# Designing a minibinder against a DUF3276 family protein

The target is a DUF3276 family protein from Anaerolineae, or possibly one domain of it.

Target sequence: MVEQKSETVRAGSKTYFIDLKETKDGKPFLVITESRFKGEGDERERISIAVFLEYAEAFLNALQEMVPELEK

Starting binder: SEEERVIEKLREMIRNGAKKAYAIGNEIMIELLEVLGLEKSLEVIEEALEEYGSLSKEVLEALQHMKDTVEQGLRESQ

The predicted pose of the binder on its target:
Amino acid sequence: MVEQKSETVRAGSKTYFIDLKETKDGKPFLVITESRFKGEGDERERISIAVFLEYAEAFLNALQEMVPELEK
Amino acid sequence: SEEERVIEKLREMIRNGAKKAYAIGNEIMIELLEVLGLEKSLEVIEEALEEYGSLSKEVLEALQHMKDTVEQGLRESQ
């Protein structure tokens, strides 16, 4: 049983969430959500992805390599 | 039950041919994983592929994506 954990990153009109979830059989995974305000009324669009541990580790490593390229 | 609720959400997505089938399918897949677990989620998704995979390109692609993600989870648990 995993603890409830959620991290939020505010990015202007978008918000990113990283939530810790588990399958019924107890396997933990991350849900990464992008939520954006559509600009009319209170409507928001969301897309979520599920990422299991091995691929979450690979994604983190790839981000660490690529973020410095944004400074060039 | 929670199982029946989640499976009915999947059926509603398929019936409606939702314009945002990929995004809605991702949300449903996450619930399937939480409520049914890996093996039963795969069974439900495979049955949906057989029954509804020809309904539209969007439904087919969403269901195939859901299947691929559950299969990743199964491989990592081995």

All structures and effects on binding described here are computed predictions rather than measurements.

## H65->N

What happens to affinity for the target when H65->N is introduced into the binder?

Prediction: Affinity rises. The starting design has no reliable placement on the target, so there are no old contacts to compare. N65, in the binder's fourth helix, makes no consistent contact, leaving the gain unexplained. The mutation is kept.

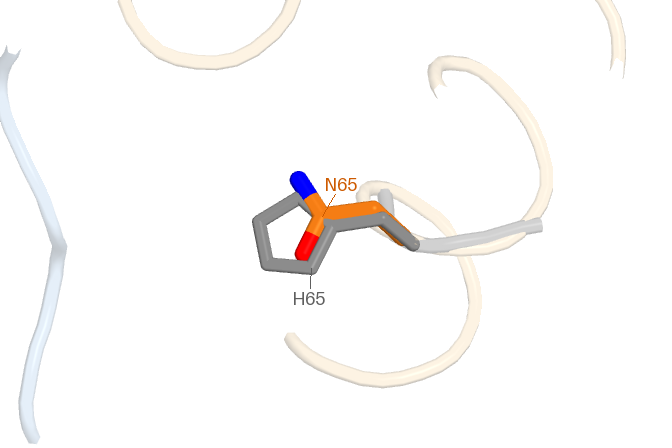
H65->N, with the old side chain gray and the new one orange; target residues, blue in close-ups, are too distant to appear here. In every panel, a dashed line is a polar contact in that particular model; the discussion ignores those that don't recur across predictions.

## L38->I

Consider L38->I. Does it raise, lower, or preserve binding to the target?

Prediction: Lowers it. L38, in the binder's third helix, makes a backbone hydrogen bond to target D25, and with isoleucine the binder's placement becomes uncertain. Isoleucine branches closer to the backbone, which may disturb the local fit. Leucine stays.

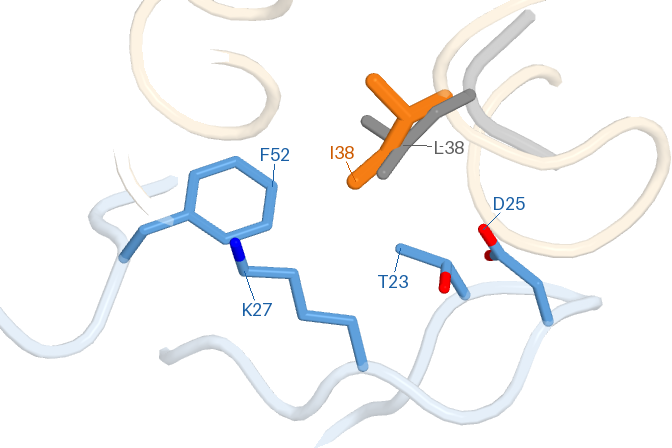
L38->I beside target T23, D25, K27 and F52.

## E76->D

Does the E76->D variant show enhanced affinity over the best design so far?

Prediction: Yes, enhanced. This binder loop residue keeps its backbone hydrogen bond to target K27, its packing against F52 and its hydrogen bonds to the backbone of L53 and E54. It stops pressing against target E54 and Y55, though the negative charge of E54 remains close. The shorter acid may fit this backbone site more neatly, and a new salt bridge between binder K20 and target E45 may contribute. D76 is carried forward.

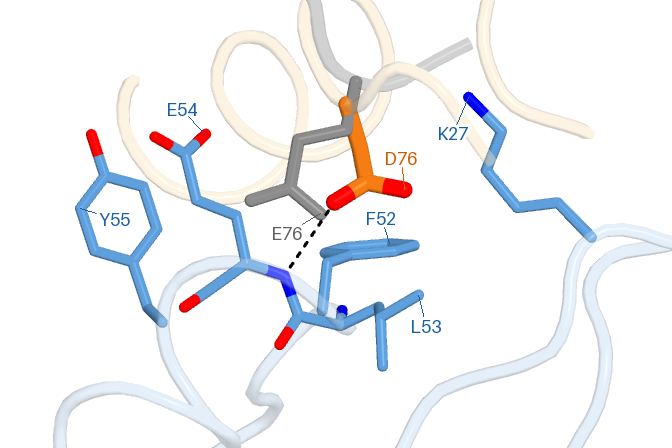
E76->D with target K27, F52, L53, E54 and Y55.

## E34->G, G73->D and D76->Q

What happens to affinity when E34->G, G73->D and D76->Q are introduced together?

Prediction: Affinity falls sharply, and the binder no longer docks convincingly. Glycine cannot form the salt bridge that binder E34 made with target K21, while binder G73 and D76 both had backbone hydrogen bonds to target K27. Any of the mutations could contribute, and none is kept.

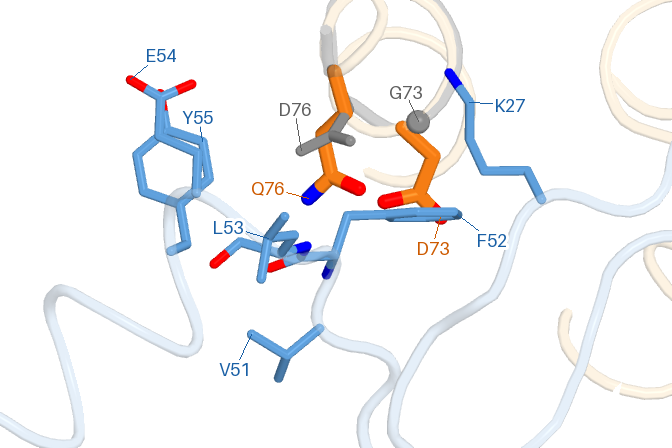
D76->Q and G73->D laid onto the earlier design's pose, near target K27, F52, L53 and E54.

## V35->I

Consider V35->I. Does it raise, lower, or preserve binding?

Prediction: Roughly preserves it. Either residue, in the binder's second helix, only grazes target K24. Binder E3 gains a salt bridge to target K24 while binder K20 loses its bridge to target E45, perhaps an even trade. Valine stays.

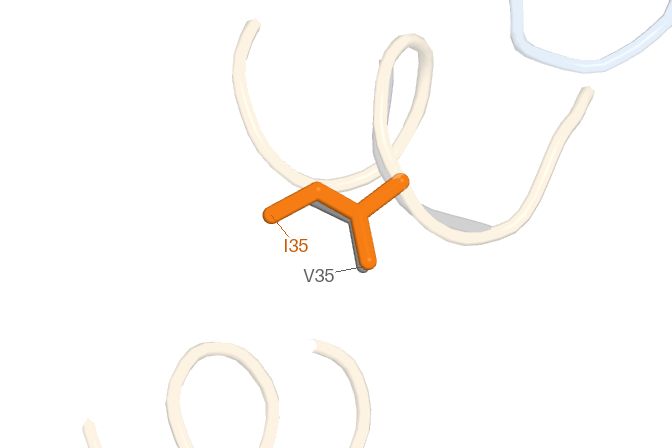
V35->I, with no target residue near enough to draw.

## G73->D

Does G73->D alone enhance affinity over the best design so far?

Prediction: No, it is greatly diminished. G73, in the binder's fourth helix, hydrogen-bonds through its backbone to target K27, and aspartate leaves the binder without a dependable binding position. A side chain may crowd this close approach, and an acidic one may also repel target E54. This mutation could alone account for the earlier triple variant's loss. Glycine stays.

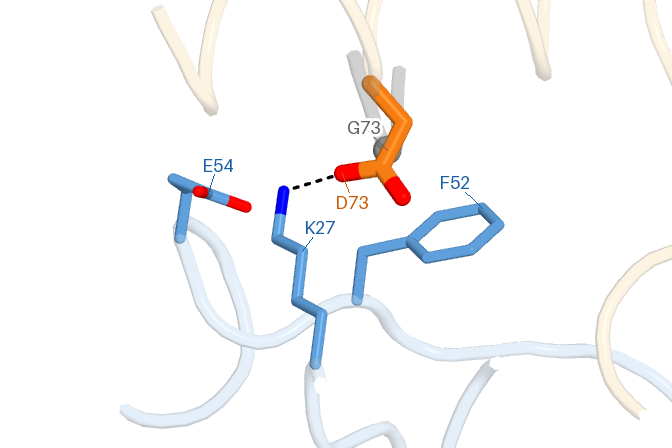
G73->D near target K27, F52 and E54.

## I24->E, E51->N and L60->R

What happens to affinity with I24->E, E51->N and L60->R?

Prediction: Affinity rises. These positions, in the binder's second, third and fourth helices, have no lasting target contact before or after, and binder M29 loses its packing against target A50. The contacts do not explain the gain, although polar replacements for two hydrophobic residues might suit the binder's own fold. All three are kept.

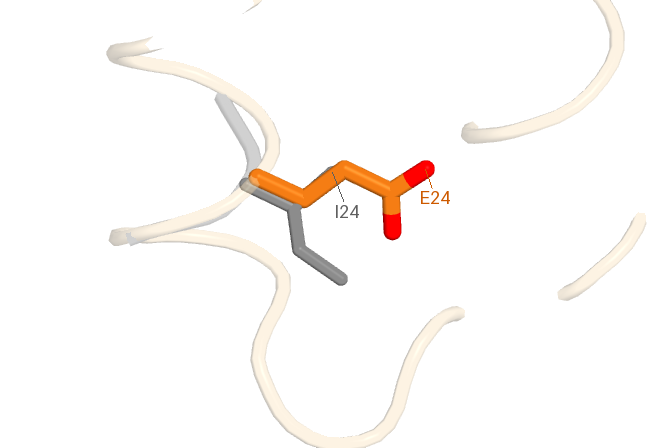
I24->E, with no target residue within drawing distance.

## L36->Y

Consider L36->Y. Does it raise, lower, or preserve binding?

Prediction: Lowers it. At the end of the binder's second helix, both leucine and the bulkier tyrosine only brush target K24. Binder M29 regains its packing against target A50, but the contacts offer no clear cause for the decline. Leucine stays.

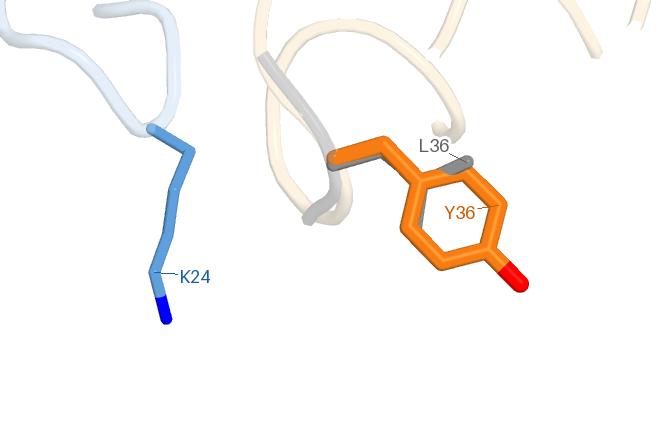
L36->Y next to target K24.

## E27->R, I30->M, E34->K and G73->R

Does the variant with E27->R, I30->M, E34->K and G73->R show enhanced affinity?

Prediction: No, it is greatly diminished, and no trustworthy complex emerges. Binder E27 and E34 formed salt bridges with target R46 and K21, respectively, so reversing their charges probably creates repulsion. The variant also alters binder I30, which nestled against target K21, F29 and V31, and replaces the glycine beside target K27. These effects cannot be separated, and all four mutations are dropped.

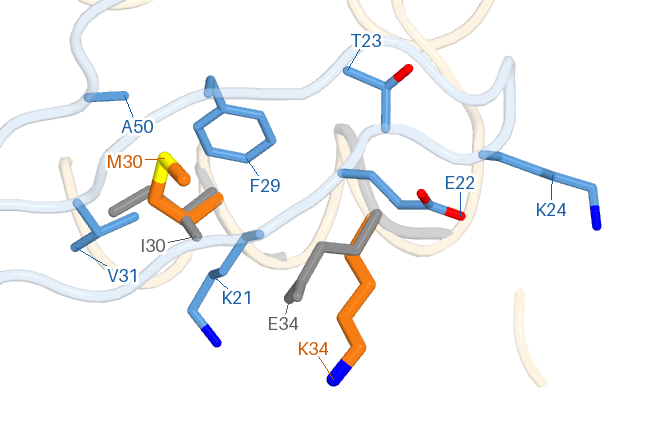
I30->M and E34->K laid onto the earlier design's pose, near target K21, F29 and V31.

## V35->I in the updated design

What happens to affinity when V35->I is introduced now that the binder carries E24, N51 and R60?

Prediction: Affinity holds about steady. Binder position 35 again only skims target K24, and binder E3 again gains a salt bridge to that lysine. No contact is lost this time, so an added bridge need not improve a design. The mutation is not adopted here.

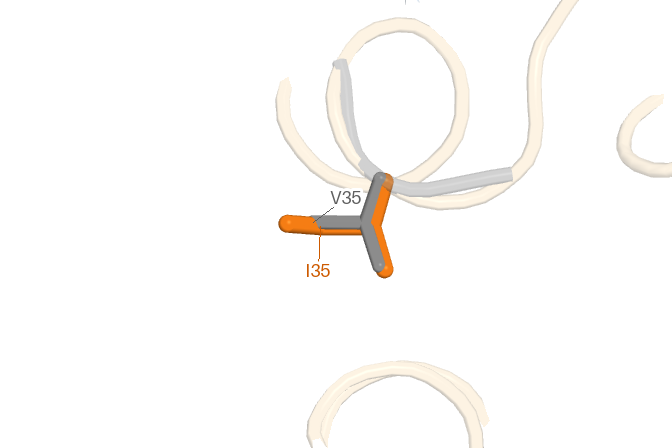
V35->I, with no target residue close enough to show.

## D76->L

Consider D76->L. Does it raise, lower, or preserve binding?

Prediction: Lowers it greatly. Binder L76 merely rests against target E54, giving up the hydrogen bonds to target K27, L53 and E54 and the packing against F52. Leucine's side chain cannot accept hydrogen bonds, and these seem to matter more than relief from the nearby like charge. Aspartate stays.

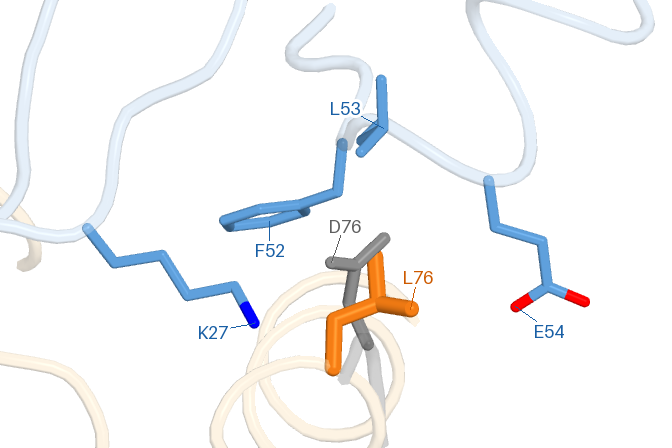
D76->L among target K27, F52, L53 and E54.

## E27->D, L33->W, L36->D and T69->I

Does combining E27->D, L33->W, L36->D and T69->I enhance affinity?

Prediction: No, it drops steeply, and the docking becomes unreliable. Binder L33 lay against target T23 and F29 and shared a backbone hydrogen bond with K24, a spot where tryptophan may be too large. The shorter binder D27 may struggle to reach target R46, while binder L36 and T69 had only glancing contacts. No single cause is isolated, and the variant is discarded.

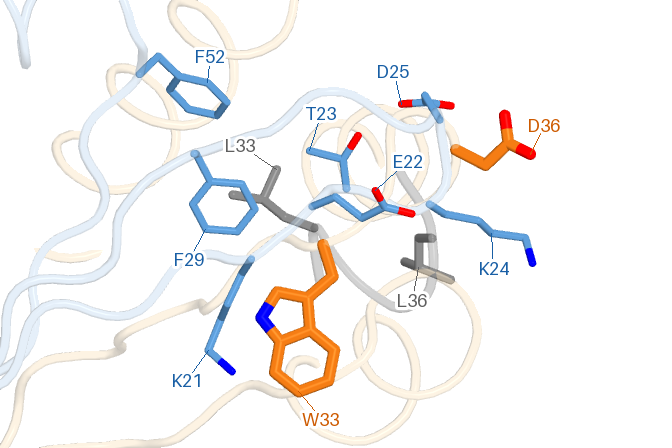
L33->W and L36->D laid onto the earlier design's pose, near target T23, K24, D25 and F29.

## K20->N, V35->I, E50->K and L55->K

What happens to affinity with K20->N, V35->I, E50->K and L55->K?

Prediction: Affinity rises. Binder loop residue K20 formed a salt bridge with target E45 but also sat near positively charged target K38; asparagine does neither. Binder I35 still grazes target K24, and binder positions 50 and 55 make no regular contact before or after. Relief of repulsion may help, but credit cannot be assigned, and V35->I alone made little difference. All four are carried forward.

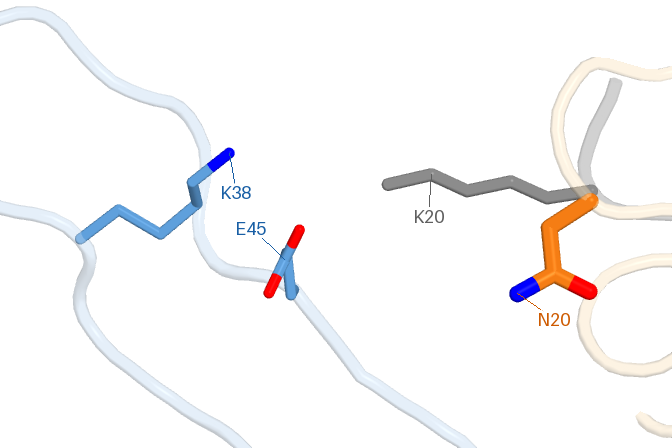
K20->N with target K38 and E45.

## E27->N, L33->M, G37->K and L38->R

Consider E27->N, L33->M, G37->K and L38->R together. Do they raise, lower, or preserve binding?

Prediction: They lower it greatly. Binder N27 trades a salt bridge for hydrogen bonds to target S48 and the R46 backbone, and binder M33 exchanges target T23 for F52. Binder K37 and R38 both lean on target D25, with R38 abandoning leucine's packing against target T23, K27 and F52. Binder D76 also loses its hold on target F52, L53 and E54. The new contacts apparently cannot replace the old, and none of the mutations is kept.

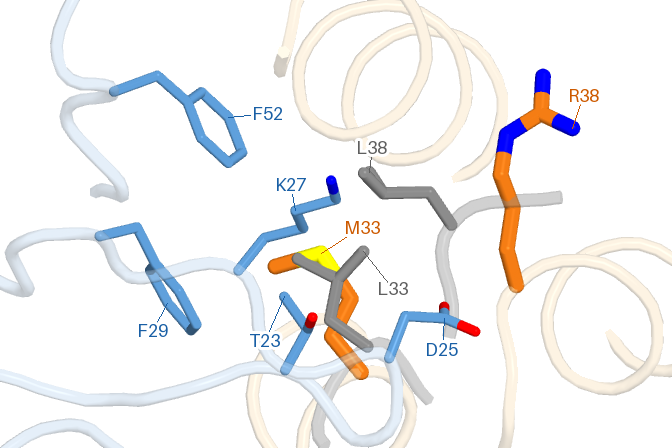
L33->M and L38->R with target T23, D25, K27, F29 and F52.

## L38->D, G73->V and D76->N

Does the variant with L38->D, G73->V and D76->N show enhanced affinity?

Prediction: No, it is much diminished. Binder D38 gains a salt bridge to target K27 but leaves T23 and F52 and sits near negatively charged D25. Binder V73 adds packing against target F52, while binder N76 loses aspartate's hydrogen bonds. Binder Y22, L33 and Q78 also lose packing against target I47, F29 and L53, respectively, suggesting widespread loosening. The variant is set aside.

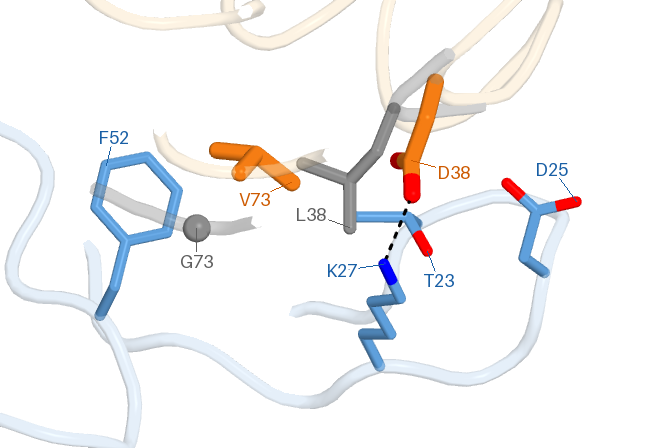
L38->D and G73->V near target T23, D25, K27 and F52.

## L33->A, L36->Q and D76->E

What happens to affinity with L33->A, L36->Q and D76->E?

Prediction: Affinity falls sharply. Binder A33 keeps the backbone bond to target K24 but no longer reaches T23 or F29, and binder L38 loses its bond to target D25. Binder position 36 remains marginal, while E76 keeps the hydrogen bonds at its site but reverses an earlier improvement. Lost hydrophobic packing plausibly adds to that cost. None of the three is retained.

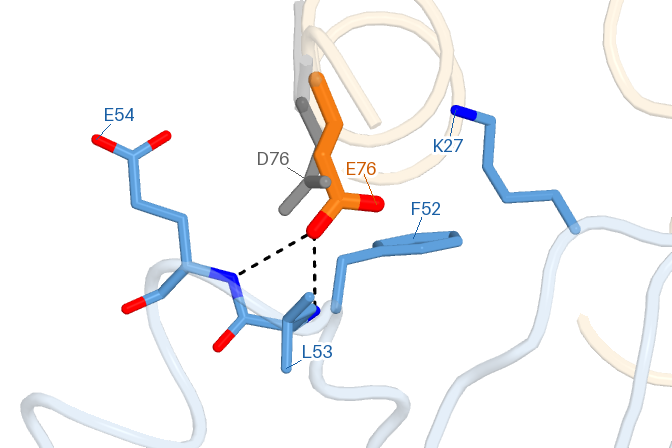
D76->E beside target K27, F52, L53 and E54.

## L36->I

Consider L36->I. Does it raise, lower, or preserve binding?

Prediction: Roughly preserves it. Both side chains make only faint contact with target K24, and this peripheral position seems to tolerate a residue of the same size better than it does tyrosine. Leucine stays.

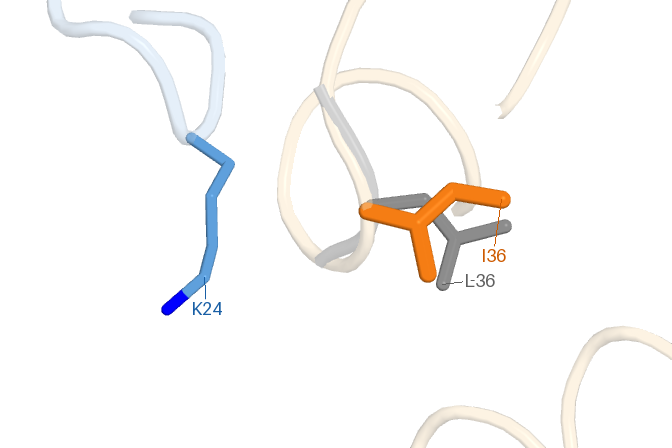
L36->I next to target K24.

## E3->W

Does the E3->W variant show enhanced affinity over the best design so far?

Prediction: No, diminished. E3, in the binder's first helix, forms a salt bridge with target K24, whereas tryptophan finds no stable partner. Binder L38 also loses packing against target T23. Since gaining the bridge earlier changed little, its loss may be only part of the cause. Glutamate stays.

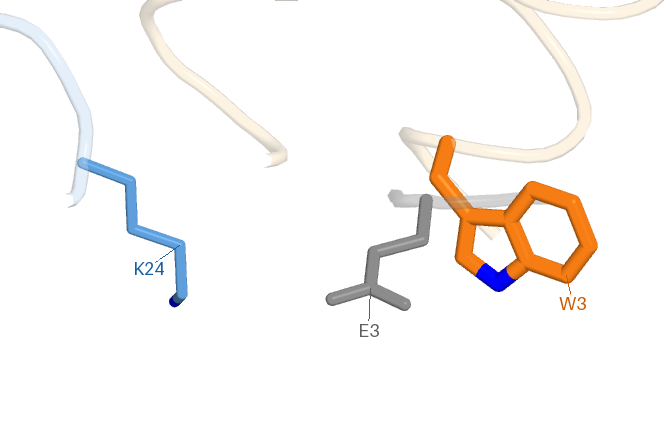
E3->W with target K24.

## Y22->P, E24->N, L42->I and G73->V

What happens to affinity with Y22->P, E24->N, L42->I and G73->V?

Prediction: Affinity falls. Binder P22 loses tyrosine's packing against target I47 and may distort the second helix. Binder V73 touches target K27 and F52 but lacks glycine's backbone bond, while binder positions 24 and 42 stay off the interface. Binder E27 loses its bridge to target R46, and packing against target F29 and T23 is lost too. New packing against target D25, F52 and E54 apparently does not compensate, and the variant is dropped.

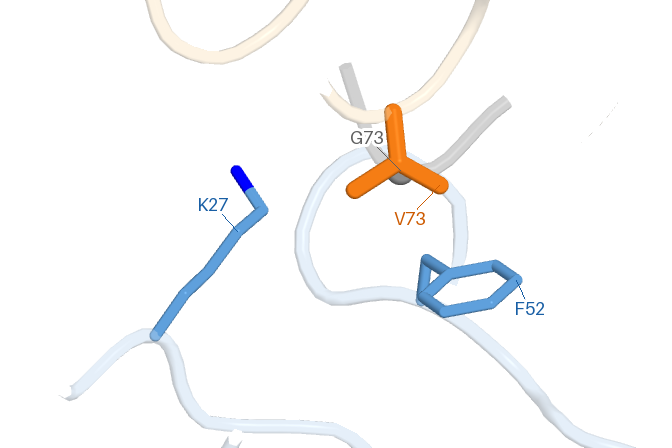
G73->V beside target K27 and F52.

## What does this target want from a binder?

The best design overall combines K20->N, I24->E, V35->I, E50->K, E51->N, L55->K, L60->R, H65->N and E76->D. It is predicted to bind far better than the start, with a confidently modelled interface.

Final binder: SEEERVIEKLREMIRNGAKNAYAEGNEIMIELLEILGLEKSLEVIEEALKNYGSKSKEVREALQNMKDTVEQGLRDSQ

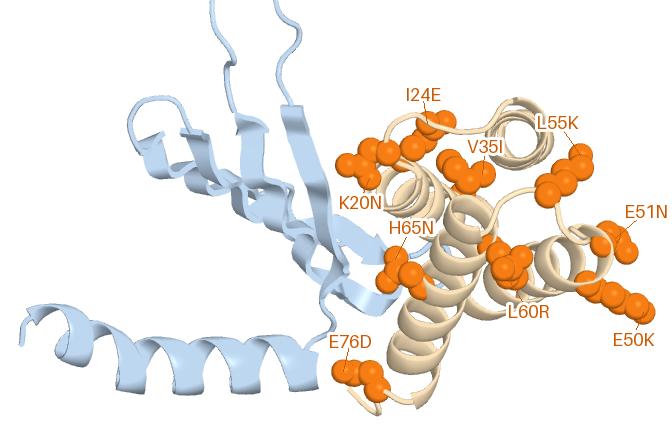
The final complex, with the target pale blue, the binder pale orange and side chains that differ from the start as orange spheres.

The predictions favor medium-sized hydrophobic residues at the center: binder I30 against target K21, F29 and V31, binder L33 against target T23 and F29, and binder L38 against target T23, K27 and F52. Both leucines add backbone hydrogen bonds. Around them, binder glutamates E3, E27 and E34 pair with target K24, R46 and K21, respectively. Binder Y22 and A23 cover target I47, and binder N26 bonds to the backbone of target S48.

Near the binder's C-terminus, the predictions favor glycine at 73 beside target K27 and aspartate at 76 to engage the backbone of target L53 and E54, with binder Q72 and Q78 resting on target Y55 and L53.

Single mutations argue against binder W3, Y36, I38, D73 and L76. Combined variants suggest, less directly, avoiding charge reversal at binder positions 27 and 34, resizing at 33, charge at 38 and other side chains at 73. Most retained mutations lie away from the main contacts, so the predictions favor preserving this core while exploring polar residues outside it.